The surface that this binder covers is a patch of helices and loops, where hydrophobic and aromatic side chains lie beside an arginine-rich stretch. It belongs to a DUF4194 domain-containing protein from Actinomycetes.

The target sequence, possibly one domain of that protein, is: MNPDERAVATSAIRLMQGVVYQESDAWEDLLRHRGAVRDHFAVIGLDVVIDDDEGYAYLRTTEPQDGDEPLPRVIRRRALTYADSLVLVLLRKRMVEFESAGDQGQLVLTQDEIIEMIRLFLAHSTDEARVLKQVDTSINRLVSMGFLRQLRGRRDTWEVRRILKAYVDGQTLSDFSAKLAEYADGGADDE

The starting design, a 63-residue minibinder with no reliably predicted pose, is: ELKFYFYAALEYALFLMESKKKGKLSKKSFEKHIKKLKKKYNLDDDEVEAIKEDYEEFIEFLQ

In silico complex, binder last:
Amino acid sequence: MNPDERAVATSAIRLMQGVVYQESDAWEDLLRHRGAVRDHFAVIGLDVVIDDDEGYAYLRTTEPQDGDEPLPRVIRRRALTYADSLVLVLLRKRMVEFESAGDQGQLVLTQDEIIEMIRLFLAHSTDEARVLKQVDTSINRLVSMGFLRQLRGRRDTWEVRRILKAYVDGQTLSDFSAKLAEYADGGADDE
Amino acid sequence: ELKFYFYAALEYALFLMESKKKGKLSKKSFEKHIKKLKKKYNLDDDEVEAIKEDYEEFIEFLQ
Repeated sequence: MNPDERAVATSAIRLMQGVVYQESDAWEDLLRHRGAVRDHFAVIGLDVVIDDDEGYAYLRTTEPQDGDEPLPRVIRRRALTYADSLVLVLLRKRMVEFESAGDQGQLVLTQDEIIEMIRLFLAHSTDEARVLKQVDTSINRLVSMGFLRQLRGRRDTWEVRRILKAYVDGQTLSDFSAKLAEYADGGADDE
Repeated sequence: ELKFYFYAALEYALFLMESKKKGKLSKKSFEKHIKKLKKKYNLDDDEVEAIKEDYEEFIEFLQ
């Protein structure tokens, strides 16, 4: 295998393993060989999405064209709970606020900060221990999915990974945030 | 990789919020909703079961 073939193969394998960030040692080879890597995945119905501005790349299932049957999924999906979805949207909202404030670097939150973000939406629970367990379970799932990363040497402190922007786009964030605001305010009782 | 199922999870979360707020949350309304989600997002049986388990936990959470 010549060096170019090895670089393409390595880039493809790294994308199969997860998100490739710009600080990864695979980033430059992926960019250099993006055409060949894209051609490789196109055969099995996967797009290579590269966001130079945010500094990450990932695989996305190609959307079927009109009337086409979707291909079998290459990557099995993991279930998201109500709590997982809530945490993800609120984390994405925090990212918007963090960037709007002009803050540099990575968004970092403690477990207490995550609990506080969602407590209003779980205020109907009378069991504090259950709330804590639910948040802990959601954090662990989000870590396994690559949305959160525990910081070395710090307990209960998490980096919110940039890939979240690809999963919660602006329209999704807007729609969900509007519903959360209605819920928190008690909303209209028209129906 | 998870984007398609993520949209199903978000739509489910919206259903829970709206139904709870309107006082229309019931086992029947949930069963109707999950059938729509399964068809719309081509969910497999494991994915549907995971949503059902979350629904039961959500109901316990409300007491």

All structures and outcomes here are computed predictions, and none is a laboratory measurement. Each mutant is built from and compared with the incumbent, the best design so far. Mutations are always in the binder.

What do A9S and K20L, both in helix 1, do for the starting design?

They are expected to help greatly, and the mutant becomes the incumbent. The binder now has a defined pose, with its Ser9 resting against target Leu80 and hydrogen bonding to that residue's backbone. Its Leu20 only grazes target Tyr183. A small hydroxyl plausibly helps to position the helix, but neither mutation is tested alone.

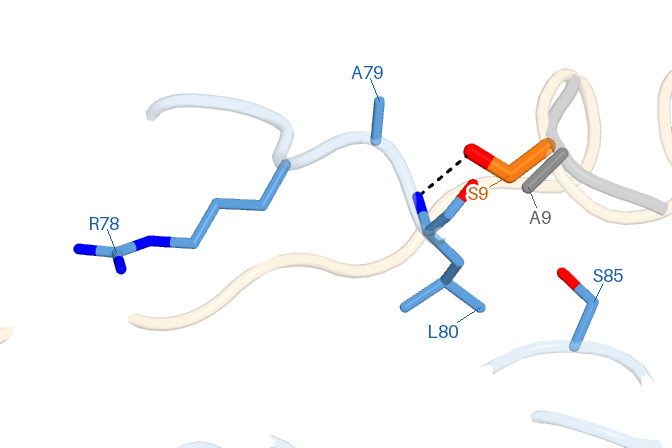
A9S is shown with the old side chain in gray, the new in orange, and target Arg78, Ala79, Leu80 and Ser85 in blue. Only one of the repeated predictions is pictured each time, with dashes for its possible hydrogen bonds; some don't hold up in repeat predictions, and the text doesn't count them.

How do F4D and E18D in helix 1 fare with A50L in helix 3?

This set is expected to hurt and is dropped. Binder Asp4 forms a salt bridge with target Arg77, where Phe4 lay against both Ile75 and Arg77. The shorter Asp18 loses the salt bridge to target Lys179. Closer contact between binder Leu50 and target Ala79 apparently fails to compensate.

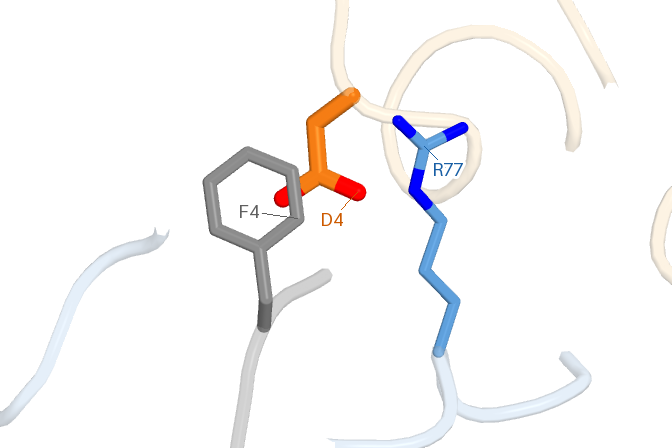
F4D appears beside target Arg77, with the old binder overlaid on the new pose.

What follows from L20A in helix 1, L43T in a loop and E47T in helix 3?

The incumbent stays, because together they are expected to hurt. Binder Glu47 lay against target Arg77 in a salt bridge, which a short, neutral threonine cannot replace. The faint contacts of binder Leu20 with target Tyr183 and binder Leu43 with target Arg77 vanish too, so the blame cannot be assigned.

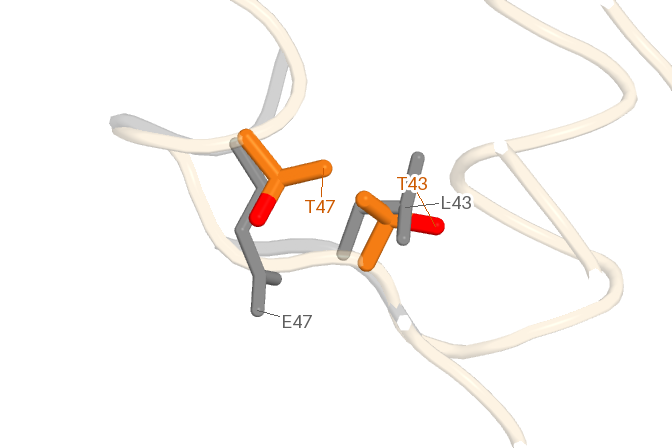
E47T and L43T are shown with the old binder overlaid on the new pose.

Where do K3M and F4Y in helix 1, plus the loop mutation D44Q, leave the design?

They are expected to make little difference and are not kept. Binder Met3 touches target Arg60, giving up lysine's contacts with Met145 and the Ser144 backbone. Binder Tyr4 hydrogen bonds to target Glu63 but leaves Ile75 and Arg77, and Gln44 finds no steady partner. Gains and losses seem to cancel.

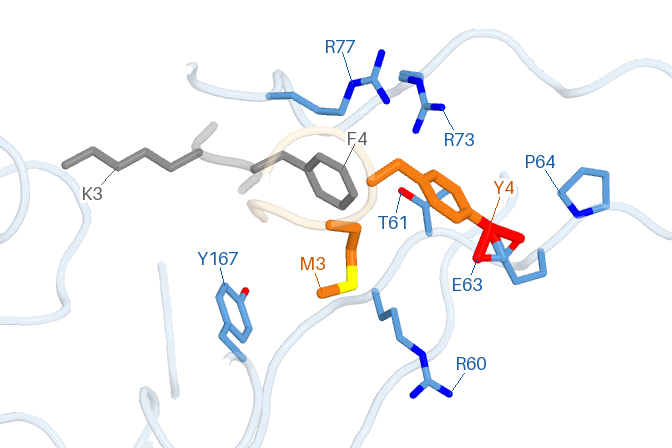
K3M and F4Y are drawn near target Arg60, Glu63 and Arg77, with the old binder overlaid on the new pose.

What happens when helix 1 takes K3I, Y5F and L10F?

These mutations are expected to help, and all are carried forward. Binder Leu10 touched target Ser85 and Phe176, whereas Phe10 also reaches Leu80, Leu88, Val89, Val168 and Thr172. The ring appears to fill a largely hydrophobic pocket. Binder Ile3 now meets target Tyr167, and Phe5 lies against target Arg77, so the credit may be shared.

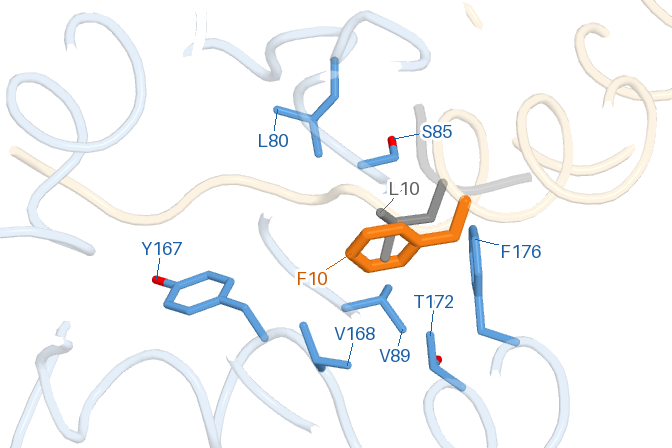
L10F is shown among target Leu80, Ser85, Val89, Val168, Thr172 and Phe176.

What does the single loop mutation L43D do?

It is expected to hurt badly and is discarded. Binder Leu43 only brushed target Arg77, and Asp43 has no steady contact, a loss too small to explain the result. Elsewhere, binder Phe5 and Asn42 lose target Arg77, and binder Tyr7 loses its hydrogen bond to target Asp169. The leucine may support the binder's own fold, which would also fit the setback involving L43T.

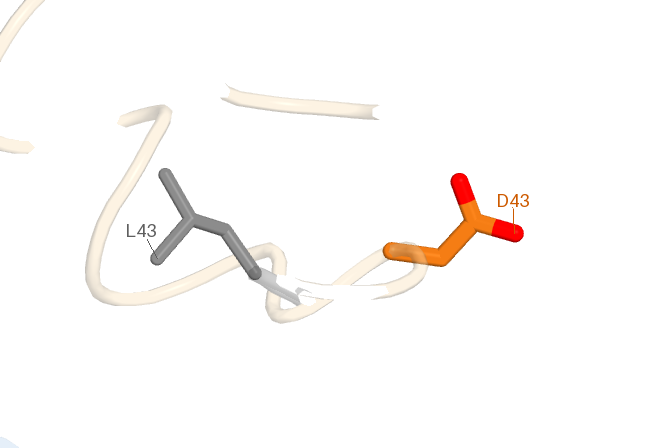
L43D is shown with the old binder overlaid on the new pose.

How does the design respond to E1F at its N-terminus and L20F in helix 1?

No real change is expected, so the incumbent stands. Binder Phe1 settles among hydrophobic target residues, including Met145, Phe147 and Tyr167, where Glu1 made only glancing contact. Binder Phe20 gains target His124, while binder Phe61 loses target Gln134. Extra contacts do not guarantee a better prediction.

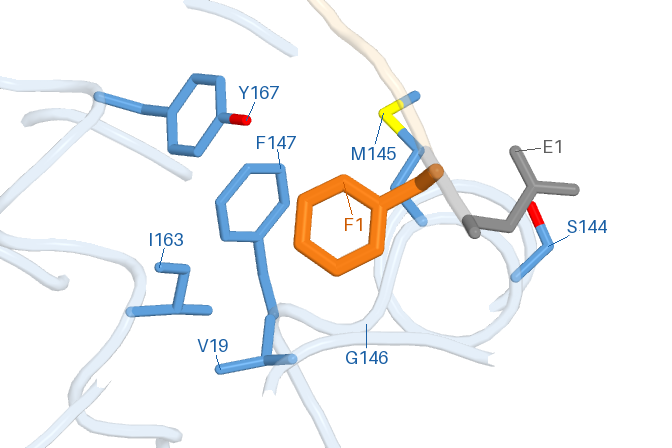
E1F is drawn with target Val19, Met145, Phe147, Ile163 and Tyr167.

What is the effect of I3L, F4E and F10L, all in helix 1?

The combination is expected to be about neutral and is set aside. Binder Leu10 keeps only target Ser85, Val89 and Phe176 from the ring's pocket. However, binder Leu3 adds target Arg78, Met145 and Phe147, and binder Glu4 gains a hydrogen bond to target Thr61 and a salt bridge with Arg73. These gains may mask a cost in the pocket.

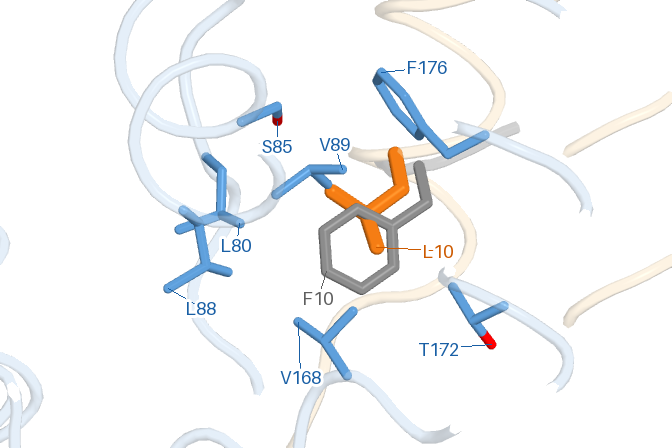
F10L is shown among target Leu80, Ser85, Leu88, Val89 and Phe176.

What comes of L2D in the N-terminal loop, with F5I and E18D in helix 1?

A new incumbent emerges, as the trio is expected to help. Binder Asp2 trades leucine's contact with target Ile75 for a hydrogen bond to Thr61 and contact with Arg77, and an acid plausibly suits this basic neighborhood. Binder Ile5 extends from target Arg77 to Arg78 and Ala79. Here binder Asp18 keeps the salt bridge with target Lys179, so its earlier loss seems to depend on context.

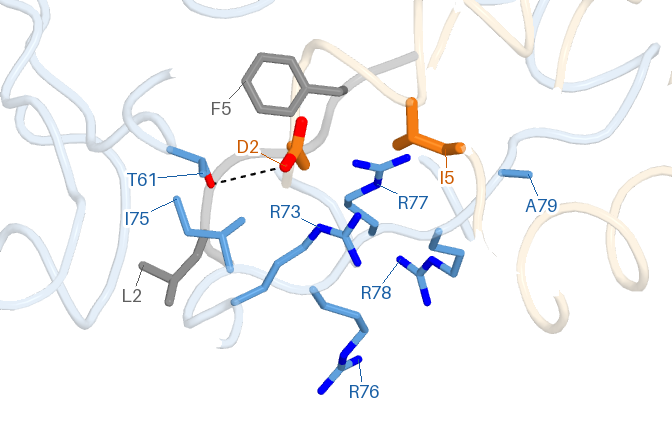
L2D and F5I appear with target Thr61, Ile75, Arg77, Arg78 and Ala79, with the old binder overlaid on the new pose.

How does F10V fare in helix 1?

It is expected to hurt severely, and Phe10 stays. Valine still touches target Ser85, Val89 and Phe176 but cannot reach Leu80, Leu88, Val168 or Thr172. Binder Phe6 also loses target Leu88, and binder Ala13 loses target Phe176. The small, branched side chain probably leaves the pocket underfilled, and valine is generally less comfortable in a helix.

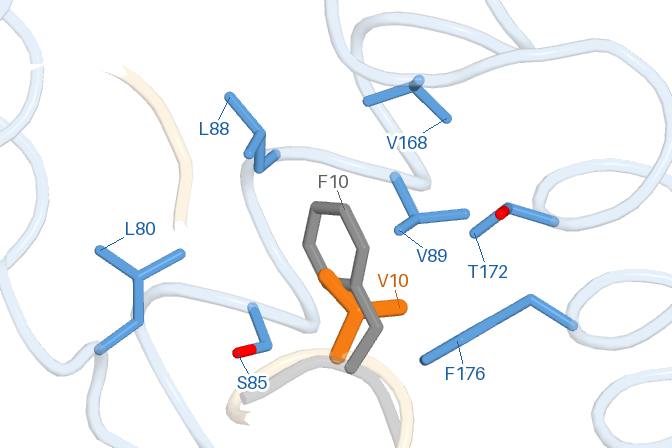
F10V is drawn with target Leu80, Ser85, Leu88, Val89, Val168, Thr172 and Phe176.

What about E1M at the N-terminus together with Y12M in helix 1?

The pair is expected to hurt a great deal and is rejected. Binder Met1 keeps target Met145 and Tyr167 and adds Phe147, but lacks glutamate's salt bridge with Arg78. Binder Met12 loses tyrosine's light touch on target Tyr82, and binder Asp54 loses its hydrogen bond to that residue's backbone. These modest changes do not fully explain so large a drop.

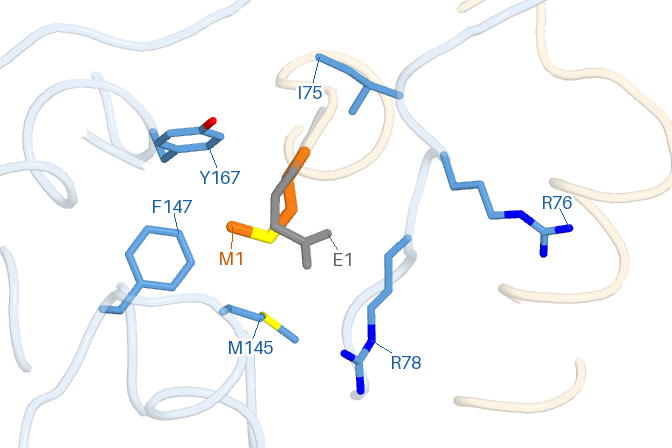
E1M is shown near target Arg78, Met145, Phe147 and Tyr167.

What does K21I do, farther along helix 1?

This mutation is expected to help and joins the incumbent. Binder Lys21 touched target Glu182 and hydrogen bonded to its backbone. Ile21 gives up that bond but nestles against target Lys179, Glu182 and Tyr183, while binder Leu20 also comes to rest on Tyr183. Broader nonpolar contact along this target helix seems worth more than the hydrogen bond.

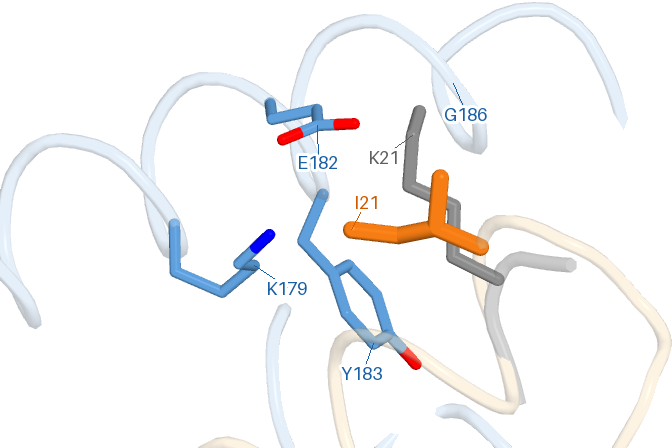
K21I appears alongside target Lys179, Glu182, Tyr183 and Gly186.

How do F4K and F10L in helix 1 combine with E47D in helix 3?

They are expected to hurt, and none is retained. Binder Lys4 replaces a ring contact with a salt bridge to target Glu63, and binder Asp47 pairs with target Arg73 instead of Arg77. In the pocket, binder Leu10 holds only target Ser85 and Phe176, while binder Glu1 loses target Met145 and Tyr167. The new charge pairs apparently cannot offset the lost packing.

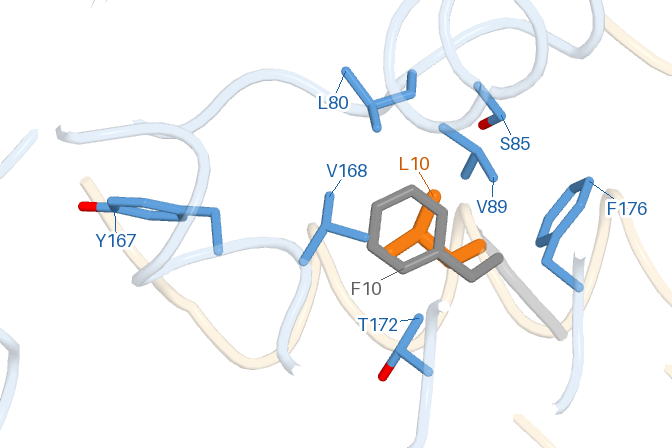
F10L is drawn with target Leu80, Ser85, Val89, Tyr167 and Phe176.

What results from A13M in helix 1, with E47Y and F61Q in helix 3?

These are expected to hurt heavily, leaving the incumbent in place. The mutant has no dependable pose, so its contacts cannot be described. Previously, binder Ala13 sat against target Tyr82 and Phe176, binder Glu47 paired with target Arg77, and binder Phe61 lay on target Ser125, Arg130 and Gln134. Disturbing any of these could be responsible.

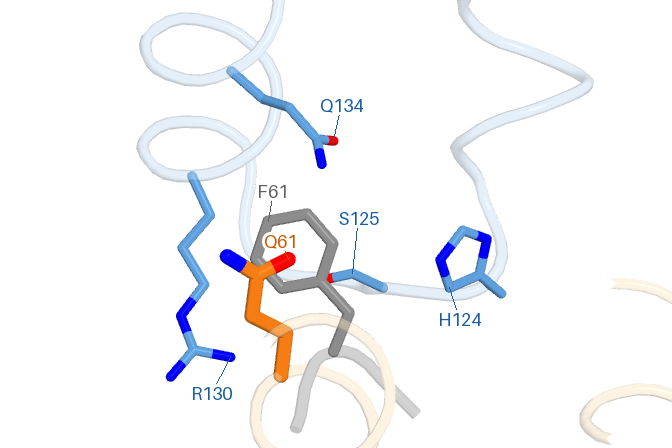
F61Q is shown near target His124, Ser125, Arg130 and Gln134, with the mutant overlaid on the earlier design's pose.

What if helix 1 receives F6V and A13F?

The exchange is expected to hurt sharply and is not adopted. Binder Val6 retains target Leu80 and Tyr167 but loses the ring's contacts with Leu88 and Phe147. Binder Phe13 adds target Ser85, Leu86 and Leu180 to alanine's contacts, yet binder Met17 loses target Phe176. This mutant alone cannot separate the two effects.

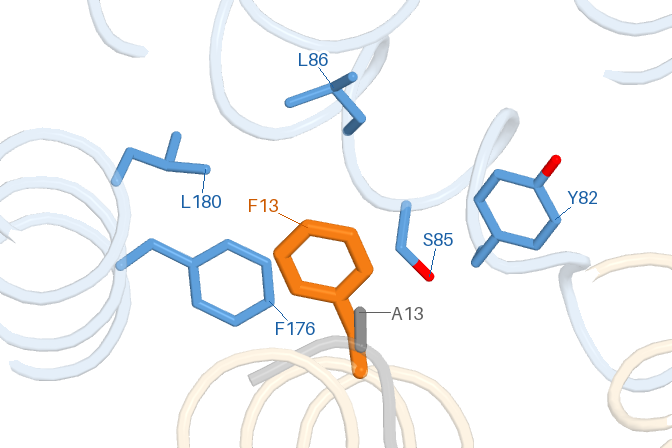
A13F appears among target Tyr82, Ser85, Leu86, Phe176 and Leu180.

How does F10L behave on its own?

Alone, it is expected to hurt, so Phe10 remains. Binder Leu10 again reaches only target Ser85 and Phe176, and binder Glu1 again loses target Met145 and Tyr167. F10L could therefore account for the setback it shared with F4K and E47D. The predicted order of phenylalanine, then leucine, then valine suggests a pocket that rewards being filled.

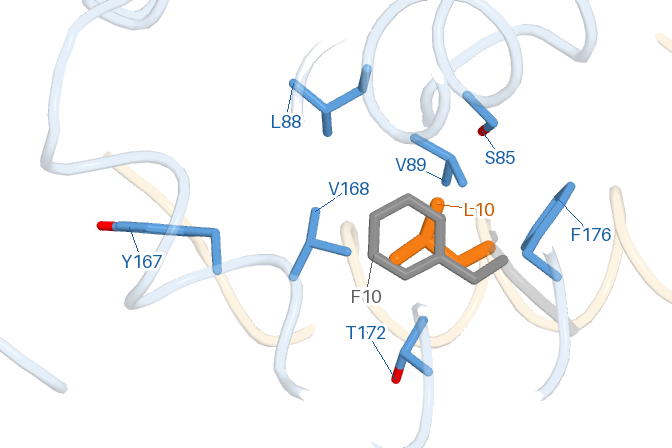
F10L is shown with target Ser85, Leu88, Val89, Val168, Thr172 and Phe176.

What does A13F do by itself?

It is expected to hurt, and Ala13 is kept. The ring again adds target Ser85, Leu86 and Leu180, but binder Met17 loses target Phe176 and Leu180, suggesting that bulk here crowds out a useful neighbor. The penalty is smaller than with F6V included, which implies that binder Phe6 matters too.

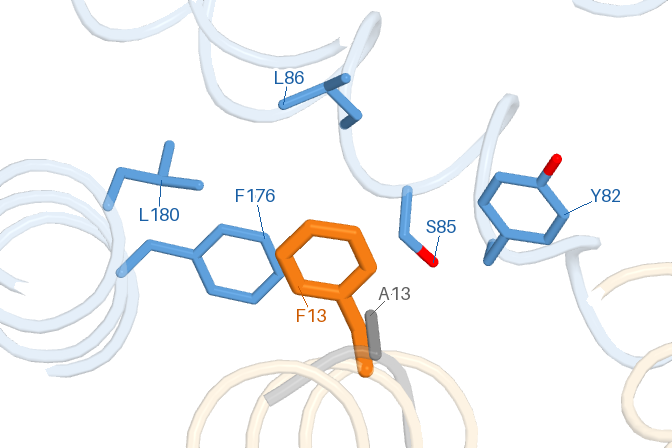
A13F is drawn beside target Tyr82, Ser85, Leu86, Phe176 and Leu180.

The best design overall is the incumbent established by K21I. Relative to the start, it carries L2D, K3I, Y5I, A9S, L10F, K20L and K21I, which together are expected to help greatly and give a confidently predicted interface.

Its sequence is: EDIFIFYASFEYALFLMDSLIKGKLSKKSFEKHIKKLKKKYNLDDDEVEAIKEDYEEFIEFLQ

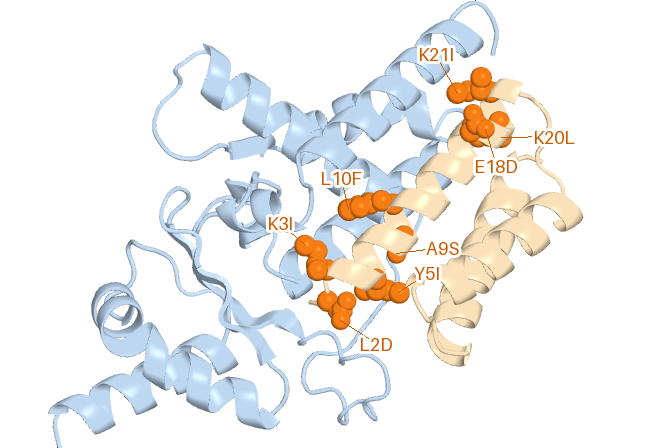
The final complex shows the target in pale blue and the binder in pale orange, with side chains that differ from the start as orange spheres.

Against this target, the predictions favor a mostly hydrophobic face on binder helix 1. Position 10 does best with a large aromatic side chain in the pocket around target Leu80, Val89 and Phe176, and position 6 appears to prefer a ring as well. Position 13 is better kept small, leaving room for binder Met17. Isoleucine at 21 suits the target helix at Lys179 to Tyr183, and serine at 9 offers a hydrogen bond to the target's Leu80 backbone.

Around that core, the favored design sets acids against basic target residues: binder Asp2 with Arg73, Asp18 with Lys179, Glu47 with Arg77 and Glu60 with Arg130. Binder Ile5 lies along the arginine-rich loop, while helix 3 places Phe58 and Phe61 near target His124 and Arg130, though none of these contributions is isolated. The predictions disfavor shrinking the core rings, adding bulk at position 13, and putting an acid in place of binder Leu43, even though that leucine hardly meets the target.